# Reading a minibinder's interface with a GYD domain

The surface this binder covers is helical, with alanine and methionine side chains lying among polar and charged ones. It belongs to a GYD domain-containing protein from Alphaproteobacteria, and the 94-residue minibinder meets it with helices 1 and 4. Nothing here has been made or measured: structures and outcomes alike are predictions.

Target sequence: MYATSADWSFDSKPDFPDLDNFIANLKAAGAINWHYVMTSETTARTMIVWPDKETAHKALSMVRDDAEATTAQKITSTCEGEIVAGF

Starting binder: SEAERNARHFGEMMDVYAQLSERLKALEAAGVEPEEQPEVDAEADVLEGLLGNSPAFVEHVLAVVARLEPTMTIGGLRRLMAVVRAWYRHQLFQ

Predicted structure:
């Protein structure tokens, strides 16, 4: 399995008016799970687990661009890698 | 089945979007100035009318890319990418 992560910045905690729709589309793109973590009053970190690297890379451009276009958030950094241990 | 067709359409549009994004990034890295592209704007307007008809939307996007992608400006790429994102948002499972 493969993980992708993004750090986000914003002026204030963003609204998620269509969260159910976002989650459904992310599942349709192949994501296994998704977590959004507030890391400060003006930052967050997301993590998505994918079946493999190919699935992640195929979907990420559109998913990330959509999230930036529909929320008041900007990506400040990303990372990714193979999941080698977990539960 | 409908689920299989939807998955295929998602796959096709994710592939197209990634292709356009790579070209956009290459042009931006080369310092190319953004330019409007009325022909792409016209195609995007047609596509906005097709958001509820994924087979027609997908077919039209693929045709536009095949015809215009080699000559798309930064402005054209951004416009087409925006309408594909609108389709992505529209694809809520009812």

Each trial mutates the reference, meaning the best binder so far, and is judged against it. Mutations carry forward only when a variant becomes the reference.

## Trial 1

Problem: Does Y17W/Y88W weaken the interaction between binder and target?

Solution: Yes, the predicted interaction is far weaker. In the reference, Y17 on helix 1 lies against target S61, M62 and D65 and hydrogen-bonds to D65, while Y88 on helix 4 meets target M62 and D66. Tryptophan may be too bulky at either site, but the variant cannot be placed reliably.

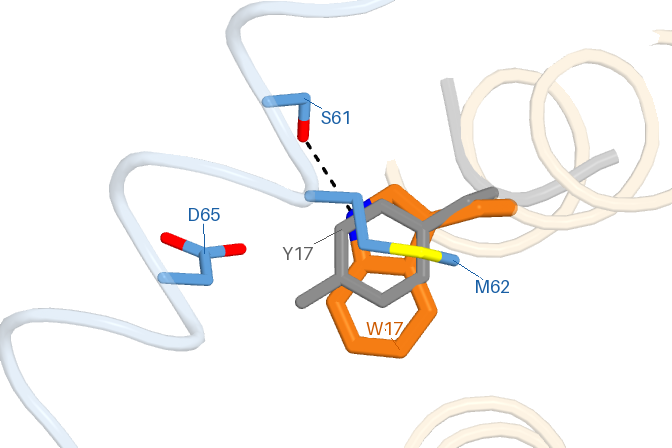
Y17W near target S61, M62 and D65, with the old side chain gray, the new one orange and target residues blue. In every panel, a dashed line is a polar contact in that particular model; the text counts only contacts that most of the models share.

## Trial 2

Problem: Does the Y17L/Q91H variant bind more tightly than the reference?

Solution: No; modelled binding is much weaker, and the pose is uncertain. Leucine cannot supply tyrosine's hydrogen bond to target D65. Binder Q91 only grazes target N25, making Y17L the likelier cause.

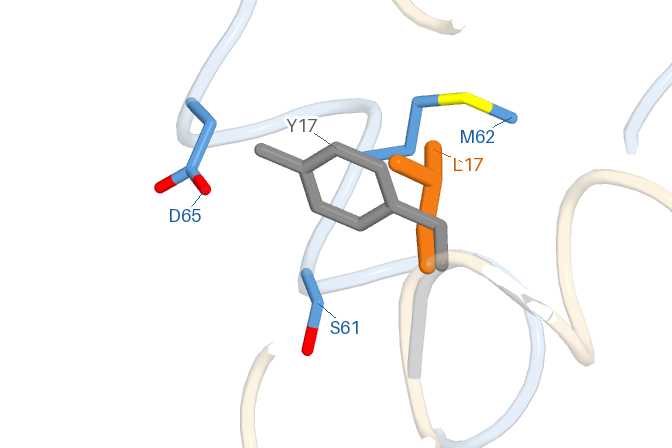
Y17L, overlaid on the earlier pose, beside target S61, M62 and D65.

## Trial 3

Problem: Suppose someone swaps in S21L/V84Y. Is that an upgrade for binding?

Solution: No, a large predicted downgrade. Binder S21 and V84 just reach target S61 and M62, respectively. Larger side chains could crowd the interface, though without a dependable pose this is conjecture.

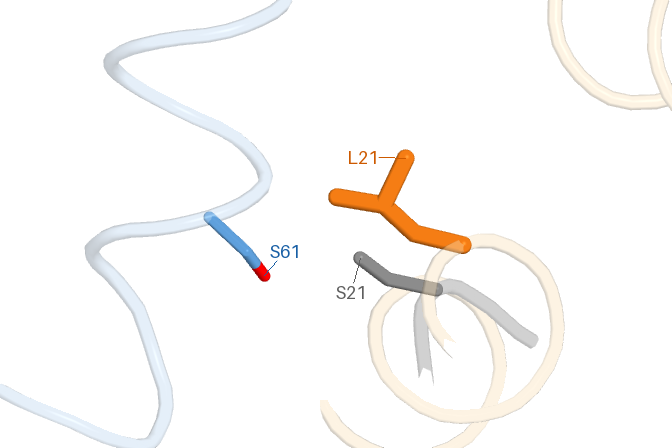
S21L beside target S61.

## Trial 4

Problem: Weaker or stronger: the binder with Y88H?

Solution: Weaker, by prediction. Histidine is smaller and more polar than tyrosine, so it probably covers the nonpolar side chain of target M62 less well. Its own contacts are unresolved.

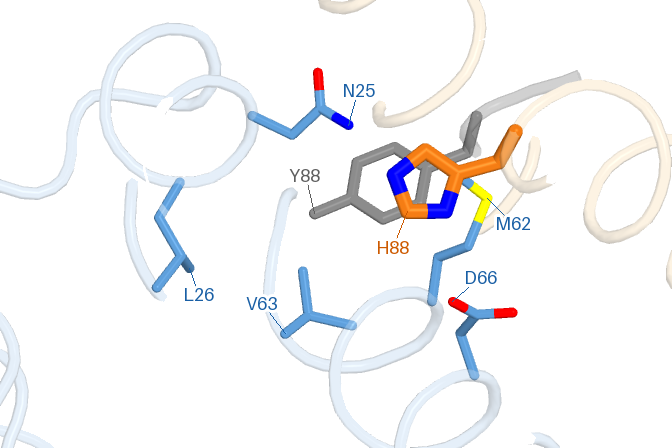
Y88H among target N25, M62, V63 and D66.

## Trial 5

Problem: True or false: Y17Q/L92N costs the binder some of its binding.

Solution: True, the computed loss is large. Glutamine removes the ring lying against target M62, and asparagine replaces a leucine that rests on target N21 and N25. No trustworthy pose emerges, and the two effects cannot be separated.

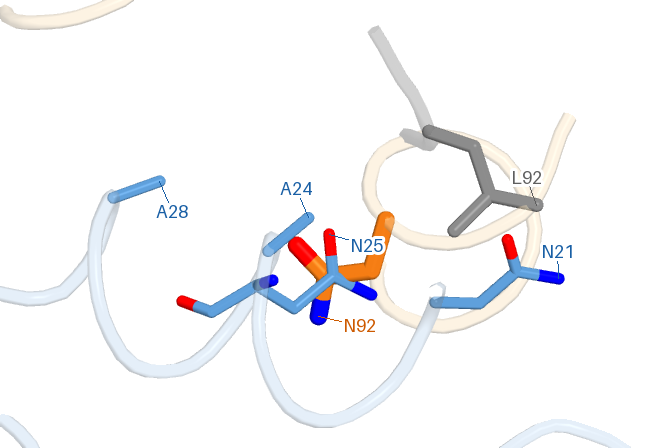
L92N, overlaid on the earlier pose, near target N21, A24, N25 and A28.

## Trial 6

Problem: Could M14F/L68Y give the binder a tighter hold?

Solution: No, the predicted hold stays similar. Phenylalanine at binder position 14 meets target A29, K58, A59 and M62 just as methionine does, suggesting that either hydrophobic side chain fits here. Position 68, on helix 3, makes no lasting target contact in either form.

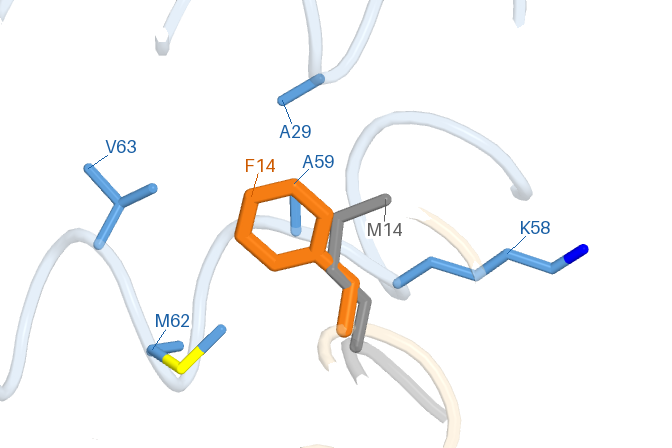
M14F among target A29, K58, A59, M62 and V63.

## Trial 7

Problem: Does Y88F/R89S weaken the interaction?

Solution: Yes, it weakens the modelled interaction. Binder Y88 loses its hydroxyl, and serine cannot reproduce R89's salt bridge to target D66. Either loss could matter, and the variant's placement is uncertain.

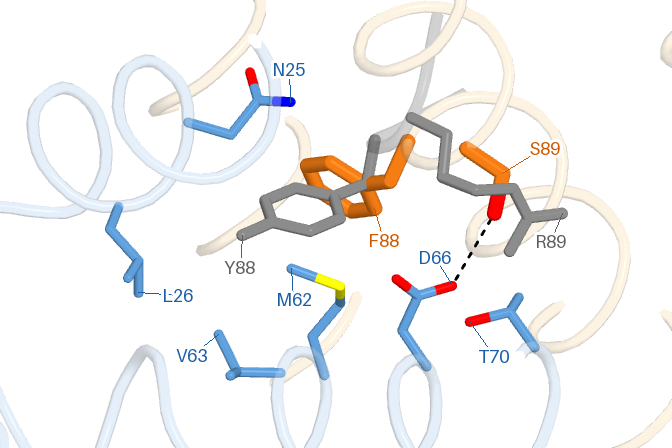
Y88F/R89S near target M62, V63, D66 and T70.

## Trial 8

Problem: Does the F93W variant bind the target more tightly than the reference?

Solution: No, predicted binding is essentially unchanged. Neither ring at this position near the end of helix 4 engages the target consistently, so the added surface apparently goes unused.

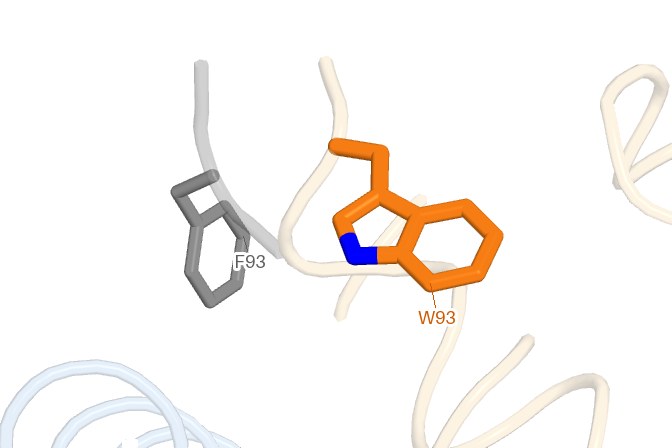
F93W, with the old binder overlaid on the new pose and no target residue near enough to draw.

## Trial 9

Problem: Would swapping in Y17F/Y88M be an upgrade?

Solution: No, a steep downgrade is predicted. Phenylalanine keeps the ring at binder position 17 but lacks the hydroxyl that bonds to target D65, while methionine removes the ring at 88. Either could explain the result, as no reliable pose distinguishes them.

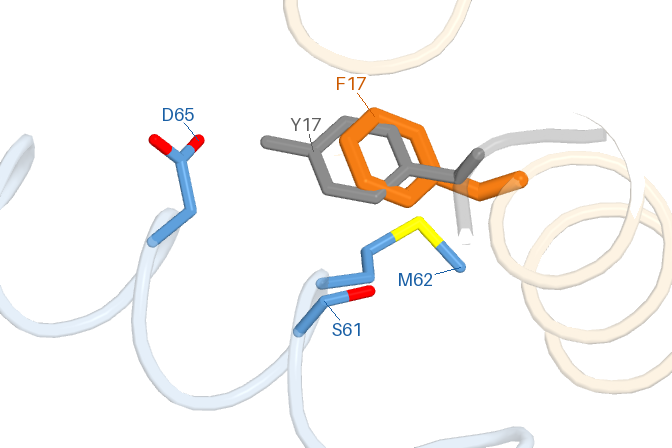
Y17F beside target S61, M62 and D65.

## Trial 10

Problem: Is the binder weaker or stronger with Y17Q/R85V?

Solution: Much weaker in the prediction, with no settled placement. Binder Y17 and R85 both contact target D65, and R85 also reaches D66. Losing the tyrosine and a positive charge together plausibly leaves this acidic patch poorly matched.

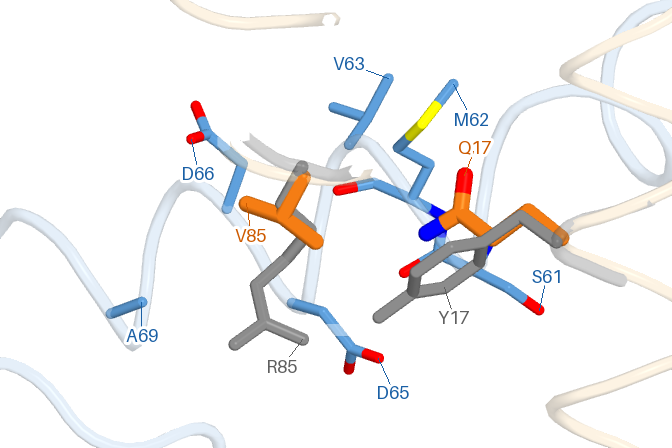
Y17Q/R85V, overlaid on the earlier pose, near target S61, M62, D65 and D66.

## Trial 11

Problem: True or false: D15E/F93N sacrifices some binding.

Solution: False; it gains predicted binding and becomes the reference. On helix 1, E15 keeps aspartate's salt bridge to target K58, perhaps more comfortably with its longer reach. Binder N93 now brushes target D18 and N21, while R85 loses contact with target D66. Neither mutation can be credited alone.

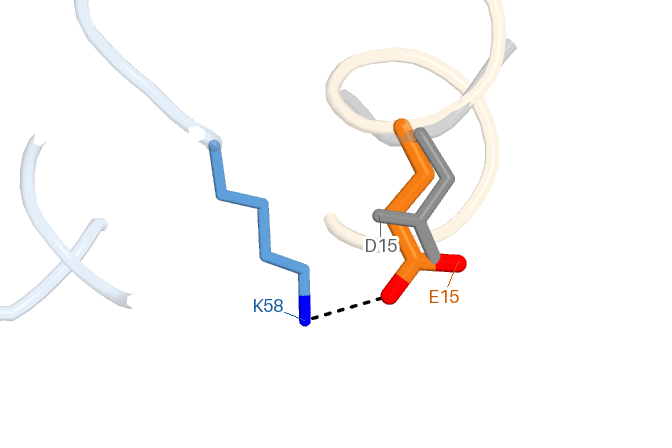
D15E beside target K58.

## Trial 12

Problem: Could F10M/N93V tighten the binder's hold?

Solution: No, the computed hold is about the same. On helix 1, F10 rests against target N25 and A29, whereas methionine merely skims target M62. Binder V93 keeps a faint contact with target N21. The ring at position 10 may therefore contribute little.

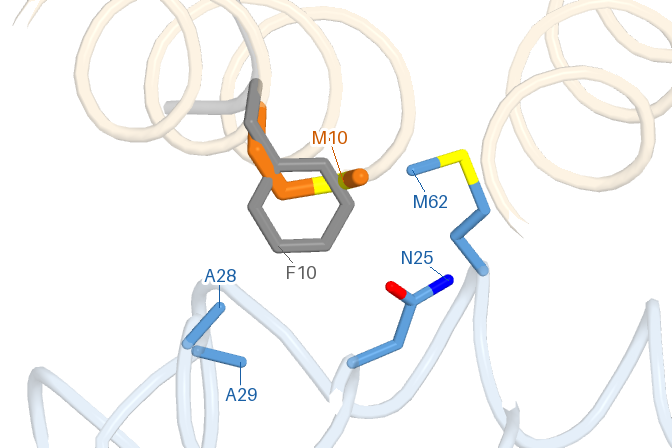
F10M near target N25, A28, A29 and M62.

## Trial 13

Problem: Does M14F/L62R weaken the interaction with the target?

Solution: No, the predicted interaction is essentially unaffected. Binder F14 adds target K58 and V63 to methionine's current contacts, and binder V84 settles against target M62. The binder's own position 62, on helix 3, has no stable target contact before or after. More contact need not mean a better design.

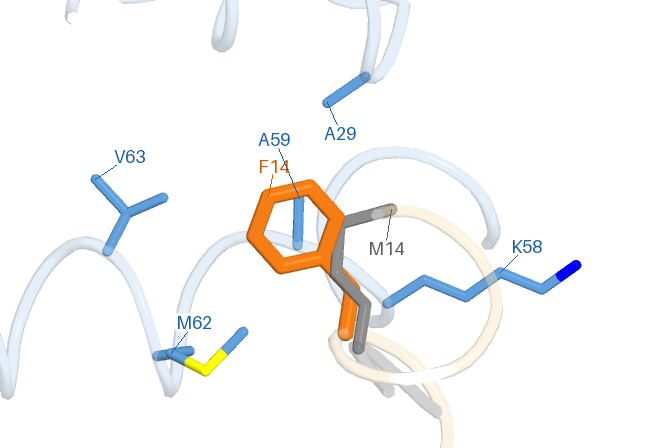
M14F surrounded by target A29, K58, A59, M62 and V63.

## Trial 14

Problem: Does the F10L variant bind more tightly than the reference?

Solution: Yes, it is predicted to bind far more tightly and becomes the reference. Leucine keeps the contact with target N25 and gives up A29. The contacts alone do not explain the gain; a compact, branched hydrophobic side chain may simply fit better against this helix.

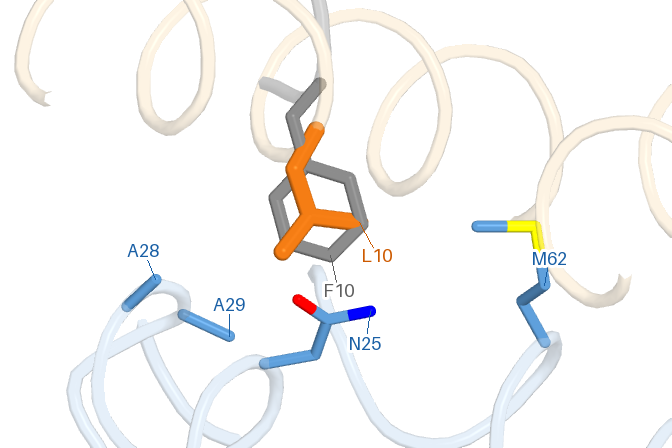
F10L near target N25, A28, A29 and M62.

## Trial 15

Problem: Suppose M81G/R85V goes in. Is that an upgrade?

Solution: No, a severe computed downgrade. Binder position 85 trades target D65 for D66 and loses its charge, position 81 loses a light touch on target D65, and R89 loses a hydrogen bond to target T70. Valine seems a poor partner for aspartates, and glycine may also destabilize helix 4.

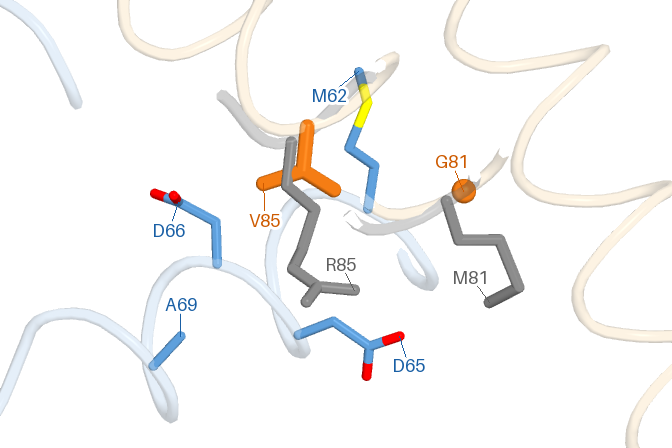
M81G/R85V near target M62, D65, D66 and A69.

## Trial 16

Problem: Weaker or stronger: the binder with L10Q?

Solution: Far weaker, as modelled. Glutamine leaves target N25 and only grazes A28, while binder L92 loses contact with target F22. A polar amide probably suits this alanine-rich patch less well than leucine does.

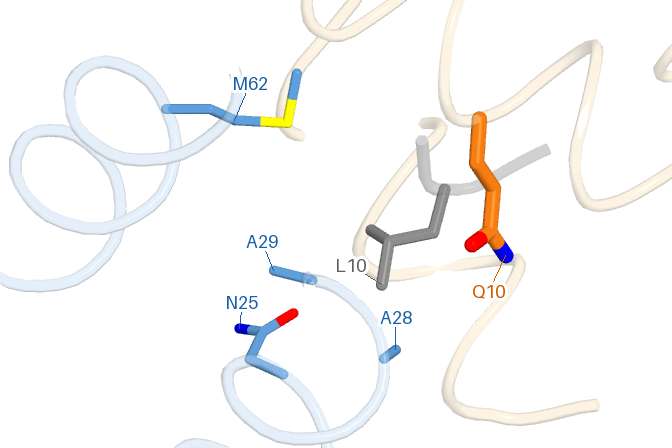
L10Q near target N25, A28, A29 and M62.

## Trial 17

Problem: True or false: M14F/V84M costs the binder some binding.

Solution: True, much of the predicted binding is lost. The contacts offer little explanation: binder F14 keeps methionine's partners and adds target V63, and position 84 still only skims target M62. Earlier tolerance of M14F casts suspicion on V84M, but F14 may behave differently beside L10.

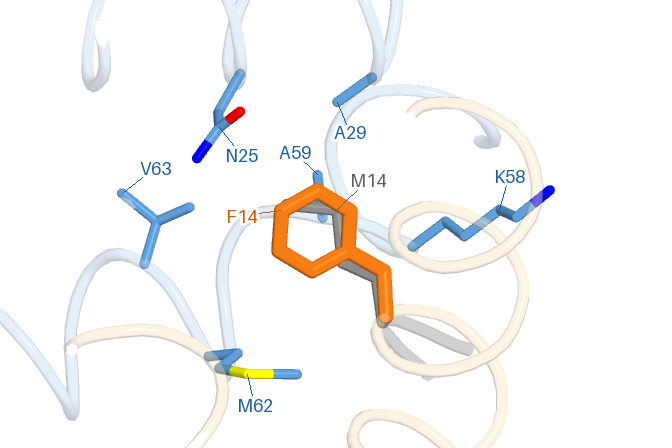
M14F among target N25, A29, A59, M62 and V63.

## Trial 18

Problem: Could A18K/L92N give the binder a tighter hold on the target?

Solution: Yes, a tighter hold is predicted, and this becomes the reference. On helix 1, K18 lies against target H57, which alanine scarcely reaches. Binder N92 gives up target N21, stays against F22 and hydrogen-bonds to N25, a natural pairing of amides.

Elsewhere, binder Q91 gains a backbone hydrogen bond to target N25, and L10 and M14 pick up target A28 and K58, respectively, although R89 loses its hydrogen bond to target T70. The gain belongs to the two mutations jointly.

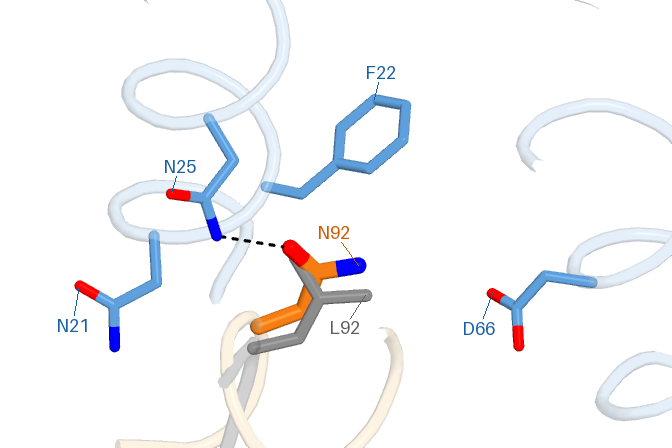
L92N near target N21, F22, N25 and D66.

## Trial 19

Problem: Does R85K/N92E weaken the interaction?

Solution: Yes, the computed interaction weakens greatly. Binder K85 retains a positive charge against target D65. E92, however, loses target F22 and the hydrogen bond to N25, and although it touches N21 and N25, it brings negative charge near target D66. Binder Q91 also loses its bond to target N25. Repulsion is a plausible cause, though R85K may contribute.

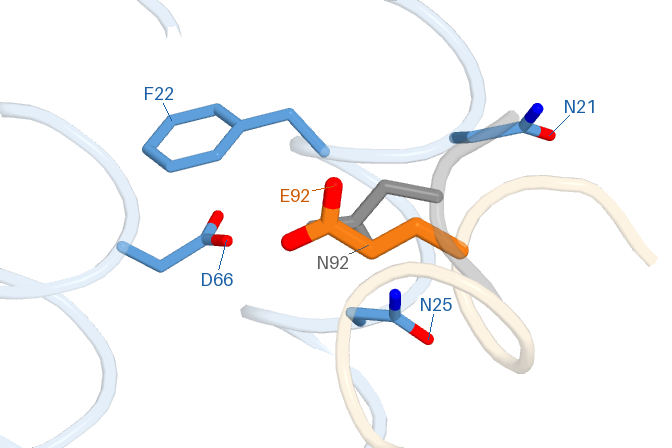
N92E near target N21, F22, N25 and D66.

## What this target wants

The best design comes from trial 18 and carries F10L/D15E/A18K/L92N/F93N. It is predicted to bind far better than the start, with a confidently modelled interface.

Final binder: SEAERNARHLGEMMEVYKQLSERLKALEAAGVEPEEQPEVDAEADVLEGLLGNSPAFVEHVLAVVARLEPTMTIGGLRRLMAVVRAWYRHQNNQ

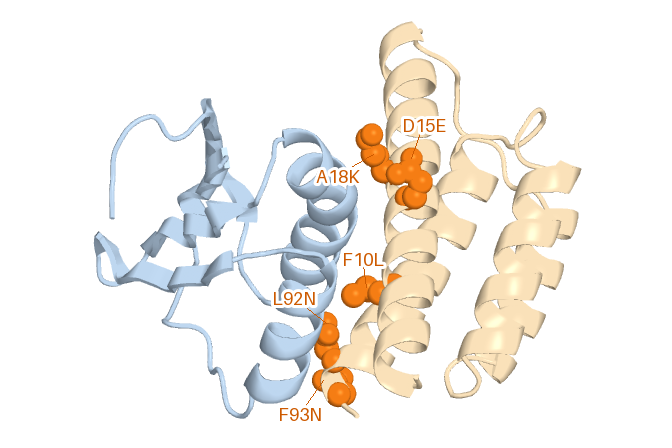
The final complex, with the target pale blue, the binder pale orange and side chains that differ from the start as orange spheres.

On binder helix 1, the predictions favor leucine at 10 against target N25, A28 and A29, the clearest single gain. They favor keeping hydrophobic M14 against target A29, A59 and M62, and Y17, whose ring meets target M62 and whose hydroxyl suits D65. Glutamate at 15 and lysine at 18, near target K58 and H57, are each supported only as half of a pair.

On helix 4, they favor tyrosine at 88 over target M62, V63 and D66, and arginines at 85 and 89 along the target's acidic stretch from D65 to T70. Neutral asparagine at 92 suits target F22 and N25, though it too arrives with a partner, as does N93.

The predictions argue directly against glutamine at binder position 10 and histidine at 88. Paired mutations also warn against replacing Y17 or R85, enlarging S21 or V84, putting glycine at 81, and placing negative charge at 92, close to target D66.